# Reading a nanobody interface on a bacterial deaminase

The target is a bacterial 2-iminobutanoate/2-iminopropanoate deaminase: MKKAVSTNKAPQAIGPYSQGVSFGDLIFTSGQIPVNPASSEIPSGIKEQTKQVLSNISAVLEAAGSSMDKVLKTTVYIKDMNDFAAMNEVYSSFFKEPFPARTTVEVSRLPKDVFVEIEAVAYK

The starting binder is a nanobody (VHH) of 116 residues: QLQLVESGGGLVQAGGSMRLSCAASGTTDIYSIGWHRQAPGKQRELVAKIVDGILVRDDSVKGRFTISRDNTKNTVYLQMNSLKVEDTAVYYCAAQLYSNPRLEYWGQGTQVTVSS

A model of the two together, with the target as the first chain:
């Protein structure tokens, strides 16, 4: 039976979705956007946004009894592929070898017109 | 069509305060509205905006500039405190509508000059 994951240390779900869902040993996060859960603000730059997104993912995973070192797959949605190097610099500071599998795609628009959104699959 | 008119700019001494206003007319269907600035010889940069109710603010103005919105007047304000010479720029109001959020509307800009 799937279980919802919820924490006040990541942005609250404001629609028909969970911050994360666990099933057996697997945890799936919703796509995280760079809203700071304490201030309800979004930072203006790609590096600060990437940091906030990955911090939000970390919070969801920890609420589910997991951690960033147990991430199997990430999917990165980026508004402008020219920001890839800046995003990747921050991204690299959140993971260690063996790195998660990763998809990165450029998209037309993201919620709240953010520059980056990331989802993760992890294990417990 | 959506029209944006900025006001409130001018000359101010460093350390001073100034409030910019942007009156929006033609619709209330505003998805995002806020302020950008362009200093001489620089690229236009975001200062602060409200996007679908969420504040986006550049770190360089955090703690000094506050954006607020009066929906009854369809007006957005930028309160600028502790002004520095490097805040000197033309300040532009910009907005996007829910109906077509890829289209940006821009005002003509208002000059802010901070003297030492």
């Amino acid at each position: 039976m799937k279980k919802a994951v919820s924490t006040n240390k990541a942005p609250q779900a404001i629609g028909p979705y969970s911050q994360g869902v666990s099933f057996g040993d697997l945890i799936f996060t919703s796509g995280q956007i760079p809203v700071n859960p304490a201030s309800s603000e979004i930072p203006s730059g790609i590096k600060e946004q990437t940091k906030q997104v990955l911090s939000n993912i970390s919070a969801v995973l920890e609420a589910a009894g997991s951690s960033m070192d147990k991430v199997l797959k990430t999917t990165v949605y980026i508004k402008d592929m020219n920001d890839f190097a800046a995003m990747n610099e921050v991204y690299s500071s959140f993971f260690k070898e063996p790195f998660p599998a990763r998809t990165t795609v450029e998209v037309s628009r993201l919620p709240k017109d953010v520059f980056v959104e990331i989802e993760a699959v992890a294990y417990k | 069509q959506l029209q944006l008119v900025e006001s409130g700019g001018g000359l101010v001494q460093a350390g001073g305060s100034m409030r910019l206003s942007c009156a929006a007319s033609g619709t209330t269907d505003i998805y995002s509205i806020g302020w950008h600035r362009q200093a001489p010889g620089k690229q236009r940069e975001l200062v602060a905006k409200i996007v679908d109710g969420i504040l986006v603010r550049d770190d360089s103005v955090k703690g000094r500039f506050t954006i607020s919105r009066d929906n009854t007047k369809n007006t957005v304000y930028l309160q600028m405190n502790s002004l520095k010479v490097e805040d000197t720029a033309v300040y532009y109001c910009a907005a996007q509508l829910y109906s077509n959020p890829r289209l940006e509307y821009w005002g003509q800009g208002t000059q802010v000059t901070v003297s030492s």

The site lies mostly on two loop regions of the target. One includes E41, I42 and S44, with E48 on a nearby helix. The other presents the charged side chains of R109, K112 and D113. Of the nanobody's three binding loops, CDR2 spans both regions, while CDR1 and CDR3 meet the second. Residues are numbered sequentially along each chain, not by an antibody scheme.

All structures and binding effects here are computed predictions, with no experimental measurement behind them. Each trial edits the baseline, meaning the best binder so far, and is compared with it.

Trial 1. Y31H+R102L is expected to hurt badly. In the baseline, Y31 in CDR1 hydrogen-bonds to the backbone of target K112 and rests against D113, while R102 in CDR3 lies against target R109. Both replacements are shorter and may fall short of those partners, but the variant has no reliable placement on the target, and neither edit can be singled out.

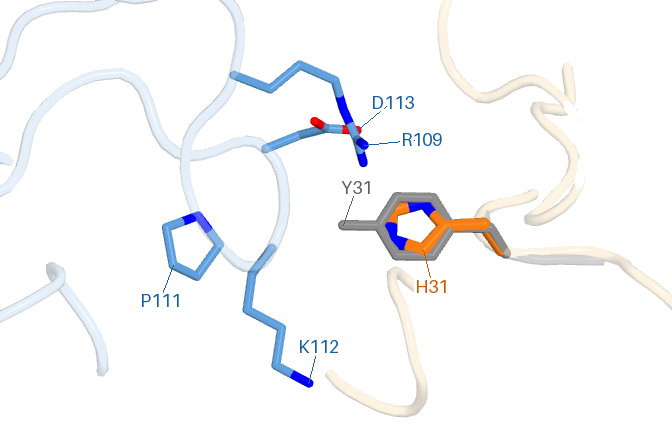
Y31H, overlaid on the earlier design's pose, is shown with the old side chain in gray, the new one in orange, and target R109, P111, K112 and D113 in blue. Here and below, any dashes link polar atoms that lie close in one sampled model; only those that persist from model to model count as bonds in the text.

Trial 2. L55Y alone is expected to hurt a great deal. L55 in CDR2 touches target E41 and makes a backbone-to-backbone hydrogen bond with target I42. The tyrosine variant yields no trustworthy complex. One possibility is that its large ring cannot fit while the two backbones stay close enough to pair.

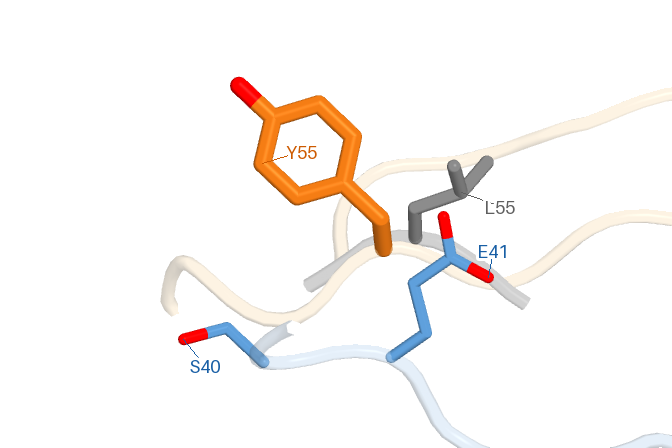
L55Y is shown beside target S40 and E41.

Trial 3. With V51I+V56T, the expected harm is large. Binder V51 sits against target K112, and binder V56 against target I42 and S44. Isoleucine adds bulk to the first contact, and threonine swaps a methyl group for a hydroxyl at the second. Either could upset a snug fit, though the new contacts are too uncertain to tell.

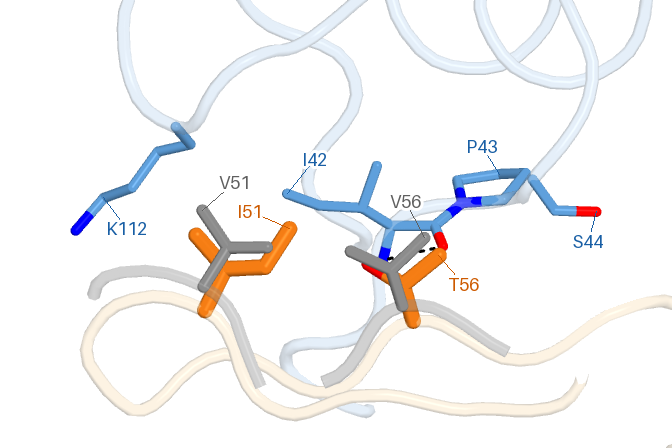
V51I+V56T appears with target I42, P43, S44 and K112.

Trial 4. V56K+D58L is expected to hurt severely. Lysine puts a charge where binder V56 meets the hydrophobic I42 of the target, and leucine has no side-chain oxygen to replace the hydrogen bond from binder D58 to target S44. Both are plausible costs, but no dependable binding geometry emerges and their effects cannot be separated.

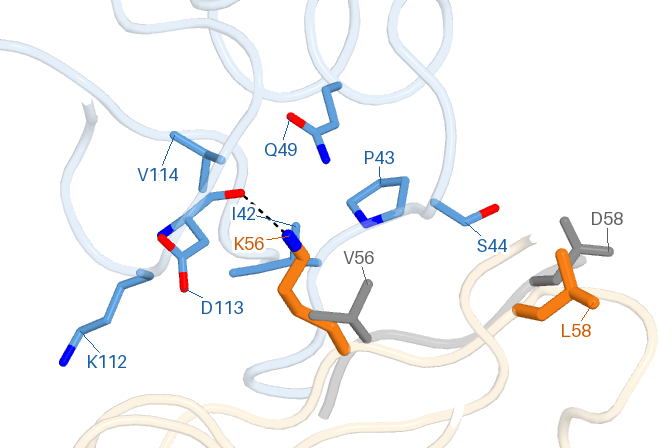
V56K+D58L is drawn among target residues including I42, S44 and K112.

Trial 5. The single edit D52Q is expected to do major harm. D52 in CDR2 engages target K112 through a salt bridge, a backbone hydrogen bond and close packing. Glutamine is longer and neutral, so it cannot keep the salt bridge. Lost charge is a reasonable explanation, although the variant cannot be placed with confidence.

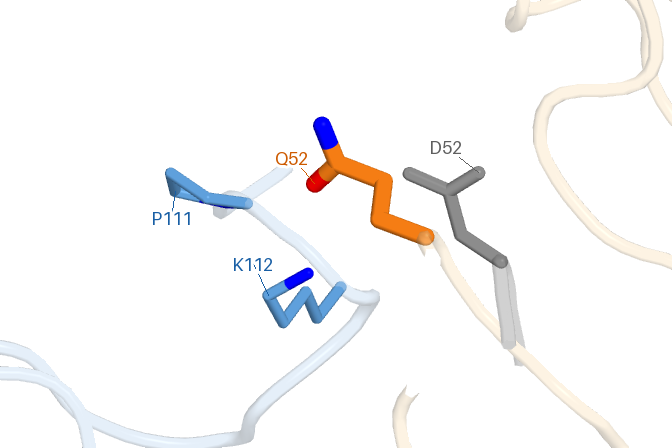
D52Q is shown next to target P111 and K112.

Trial 6. P101W is expected to hurt sharply. P101 in CDR3 lies against target R109. Tryptophan can stack well on arginine in other settings, yet here no convincing complex results. The ring may be too large for this spot, or it may change how the loop folds.

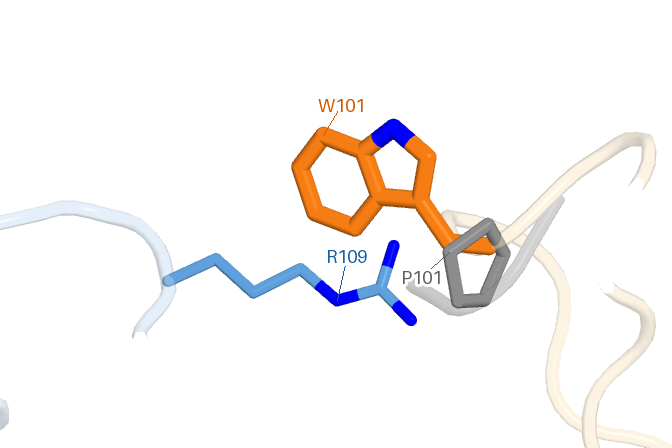
P101W is drawn with target R109.

Trial 7. For D52E+P101R, the expectation is a heavy loss. Glutamate keeps the negative charge that binder D52 offers target K112, with a longer reach. Arginine replaces the proline beside target R109 and could bring two positive charges together. Repulsion is a tempting explanation, but the bound arrangement is unresolved and this pair does not isolate it.

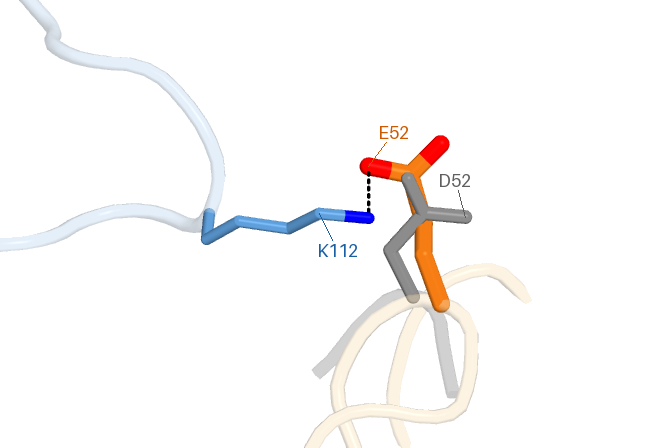
D52E is shown alongside target K112.

Trial 8. I54G+R102N is expected to hurt greatly. Binder I54 touches both target I42 and K112, linking the two halves of the site. Glycine removes that side chain and loosens the backbone, while asparagine shortens the binder residue that lies against target R109. The variant has no clear position on the target, and either edit could be responsible.

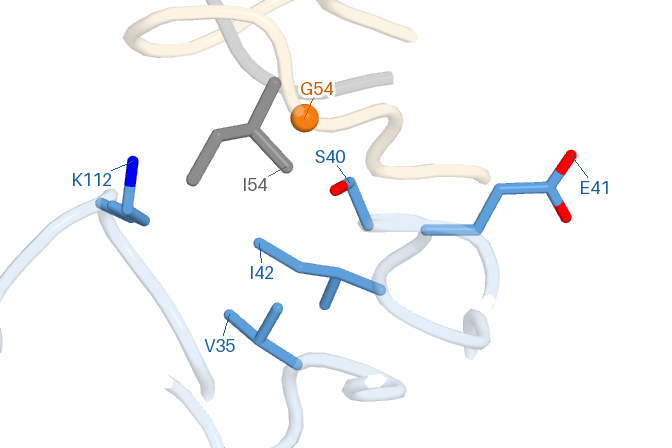
I54G appears with target V35, S40, E41, I42 and K112.

Trial 9. Y31N+P101A brings a large expected setback. Asparagine gives up the tyrosine ring that meets target D113, and may not reach the backbone of K112. Alanine removes proline's constraint on the loop beside target R109. No reliable complex is predicted. Both replacements of binder Y31 so far come with a second edit, so the case for tyrosine is only suggestive.

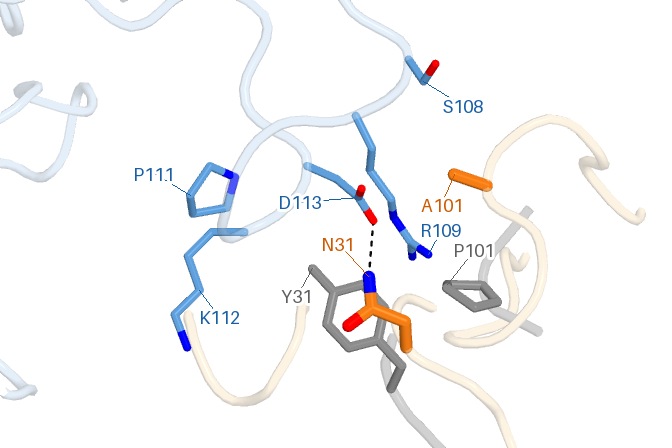
Y31N+P101A is shown with target S108, R109, P111, K112 and D113.

Trial 10. Together, D52Q+V56T are expected to hurt badly. The binder loses its charge partner for target K112 and gains a polar group near target I42, and its placement becomes uncertain. Since D52Q is already very costly alone in trial 5, this says little about threonine at binder position 56.

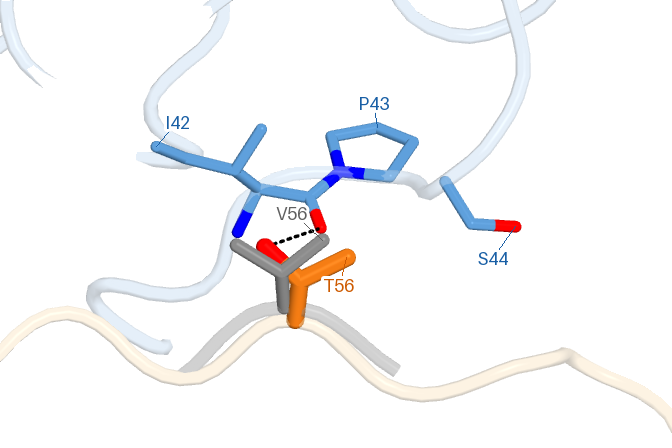
V56T is drawn beside target I42, P43 and S44.

Trial 11. R57L is expected to do serious damage. R57 in CDR2 forms a salt bridge with target E41, which a short, uncharged leucine cannot reproduce. The new contacts cannot be read reliably, but this lone edit suggests that arginine's charge, reach or both matter here. The starting design remains the baseline.

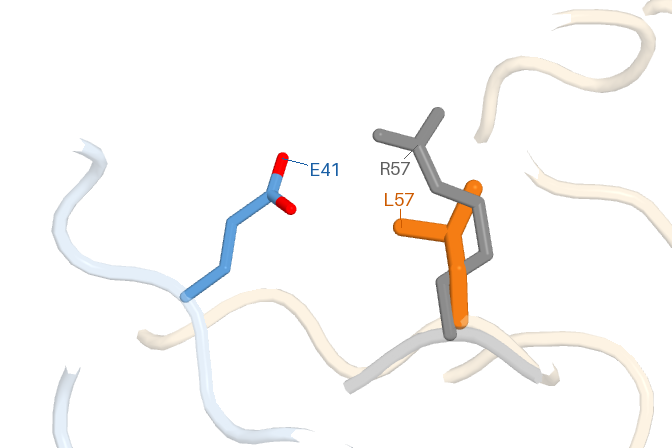
R57L is shown with target E41.

Trial 12. D52E+L55I is expected to help, and both edits enter the baseline. Binder E52 keeps the salt bridge, backbone hydrogen bond and packing that aspartate makes with target K112. Binder I55, like leucine, touches target E41 and pairs with the backbone of I42. These unchanged contacts do not explain the gain, and neither edit can claim it alone. Glutamate is evidently tolerated in this setting, which casts more suspicion on P101R in trial 7.

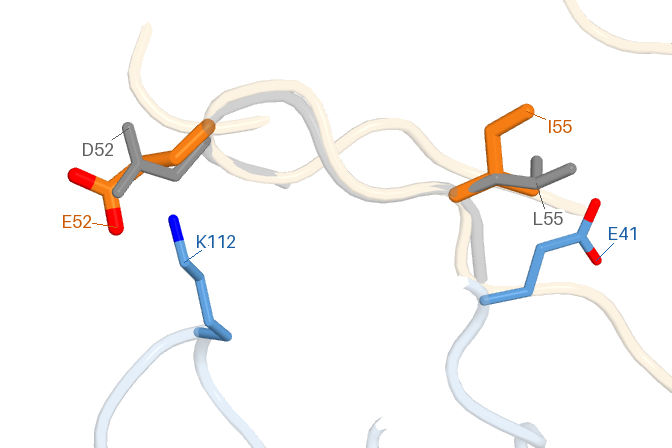
D52E+L55I appears with target E41 and K112.

Trial 13. Q96K+P101K, both in CDR3, is expected to help and is carried forward. Binder Q96 only grazes target D113, whereas K96 forms a salt bridge with it. Binder K101 lies against target R109 as proline does, but brings a like charge close. The likeliest reading is that the new salt bridge outweighs that repulsion, though the edits are not tested separately.

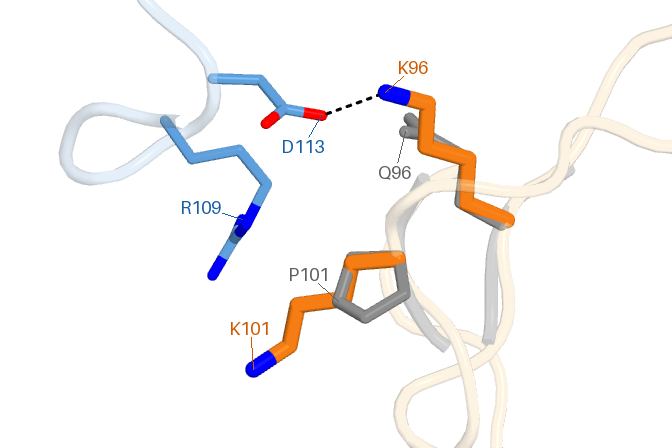
Q96K+P101K is drawn with target R109 and D113.

Trial 14. With K101G, predicted binding improves, and glycine joins the baseline. The lysine presses a positive side chain against target R109, while glycine hardly makes contact. Relief from repulsion seems to be worth more than the lost packing, and extra loop flexibility may contribute. This compares glycine with lysine only, so it does not show that glycine beats the original proline.

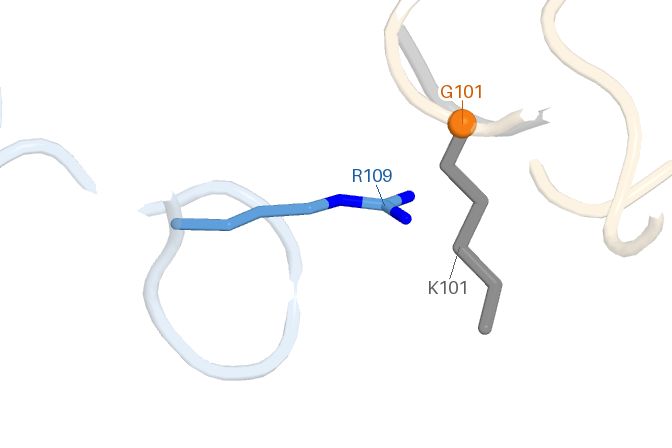
K101G is shown beside target R109.

Trial 15. R57K+D58Y is expected to hurt severely. In the current baseline, R57 has both its salt bridge to target E41 and a backbone hydrogen bond with target I42, and binder D58 bonds to target S44. Lysine keeps the charge but lacks arginine's reach and broad tip, and tyrosine puts a large ring in place of a small acid. No credible pose results, and the blame cannot be divided.

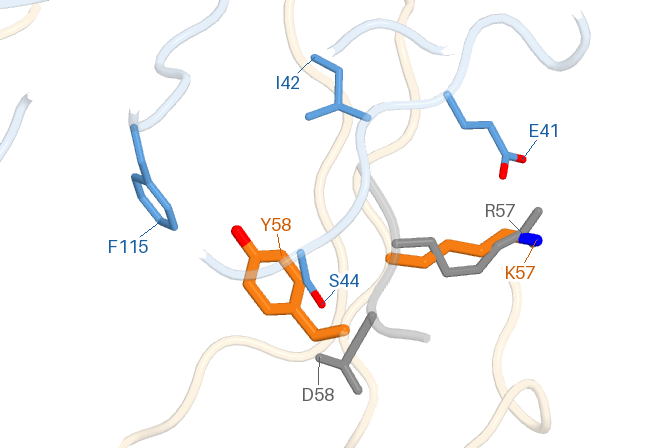
R57K+D58Y appears with target E41, I42, S44 and F115.

Trial 16. On its own, R57Y is expected to hurt a great deal. Tyrosine still touches target E41, but the salt bridge and the backbone bond to target I42 are gone. Its binder neighbours change too: I54 gains contact with target E41, I55 loses it, and D58 no longer bonds to target S44. Arginine may therefore help align this whole stretch of CDR2.

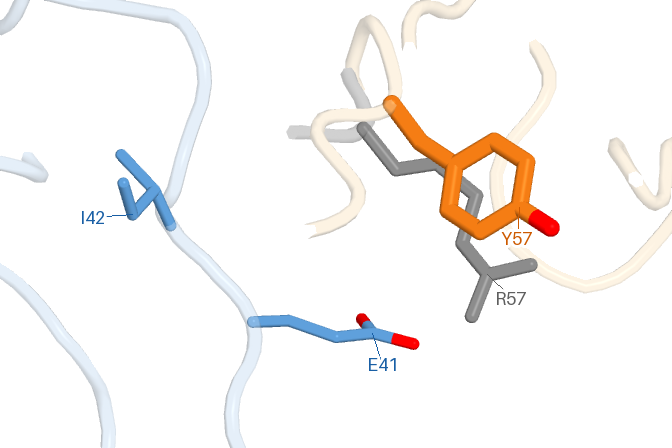
R57Y is drawn next to target E41 and I42.

Trial 17. I54Y is expected to make little difference, so the baseline keeps isoleucine. Tyrosine preserves the contacts with target I42 and K112 and reaches V35 and S40 as well. Meanwhile, binder R57 loses its backbone hydrogen bond with target I42. The wider packing and the lost bond may roughly cancel.

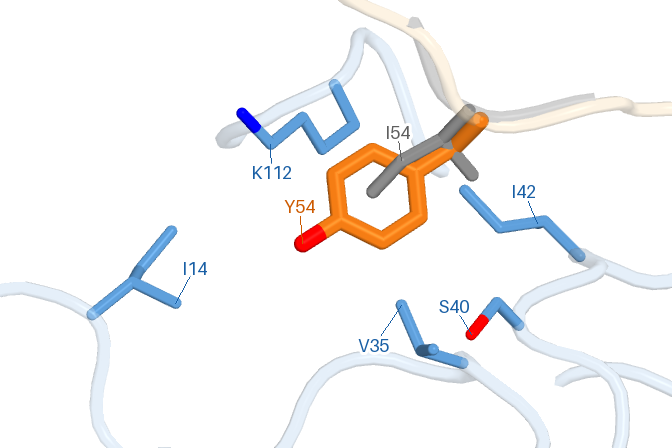
I54Y is shown among target I14, V35, S40, I42 and K112.

The best design overall is the baseline from trial 14, carrying D52E+L55I+Q96K+P101G relative to the start: QLQLVESGGGLVQAGGSMRLSCAASGTTDIYSIGWHRQAPGKQRELVAKIVEGIIVRDDSVKGRFTISRDNTKNTVYLQMNSLKVEDTAVYYCAAKLYSNGRLEYWGQGTQVTVSS

It is predicted to be far better than the starting design, with moderate confidence in the modelled interface.

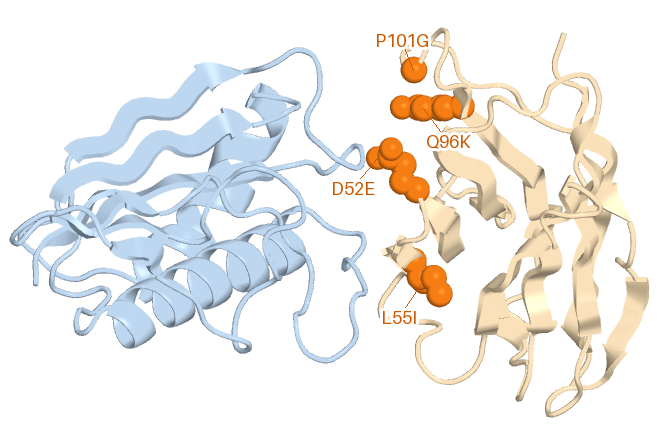
The final complex shows the target in pale blue and the binder in pale orange, with side chains that differ from the start as orange spheres.

For this target, the predictions favor a binder that answers its loop charges with opposite ones. That means an acid at binder position 52 for target K112, arginine at 57 for target E41 and, with less direct support, lysine at 96 for target D113.

CDR2 carries most of the interface. The favored design has compact hydrophobic side chains at 51, 54, 55 and 56, pairs the backbones of I55 and R57 with target I42, and bonds D58 to target S44. Position 54 also accepts tyrosine, with no expected gain. In CDR1, Y31 rests on target R109 and bonds to the backbone of K112. The evidence for keeping binder Y31, V51, V56 and D58 comes only from paired edits, and framework D59 remains untested beside the like charge of target E48.

The predictions argue against neutralizing binder position 52 or 57, and against tyrosine at 55 or tryptophan at 101. At 101, beside target R109, they favor a small, uncharged glycine over a positive lysine, even though it makes less contact.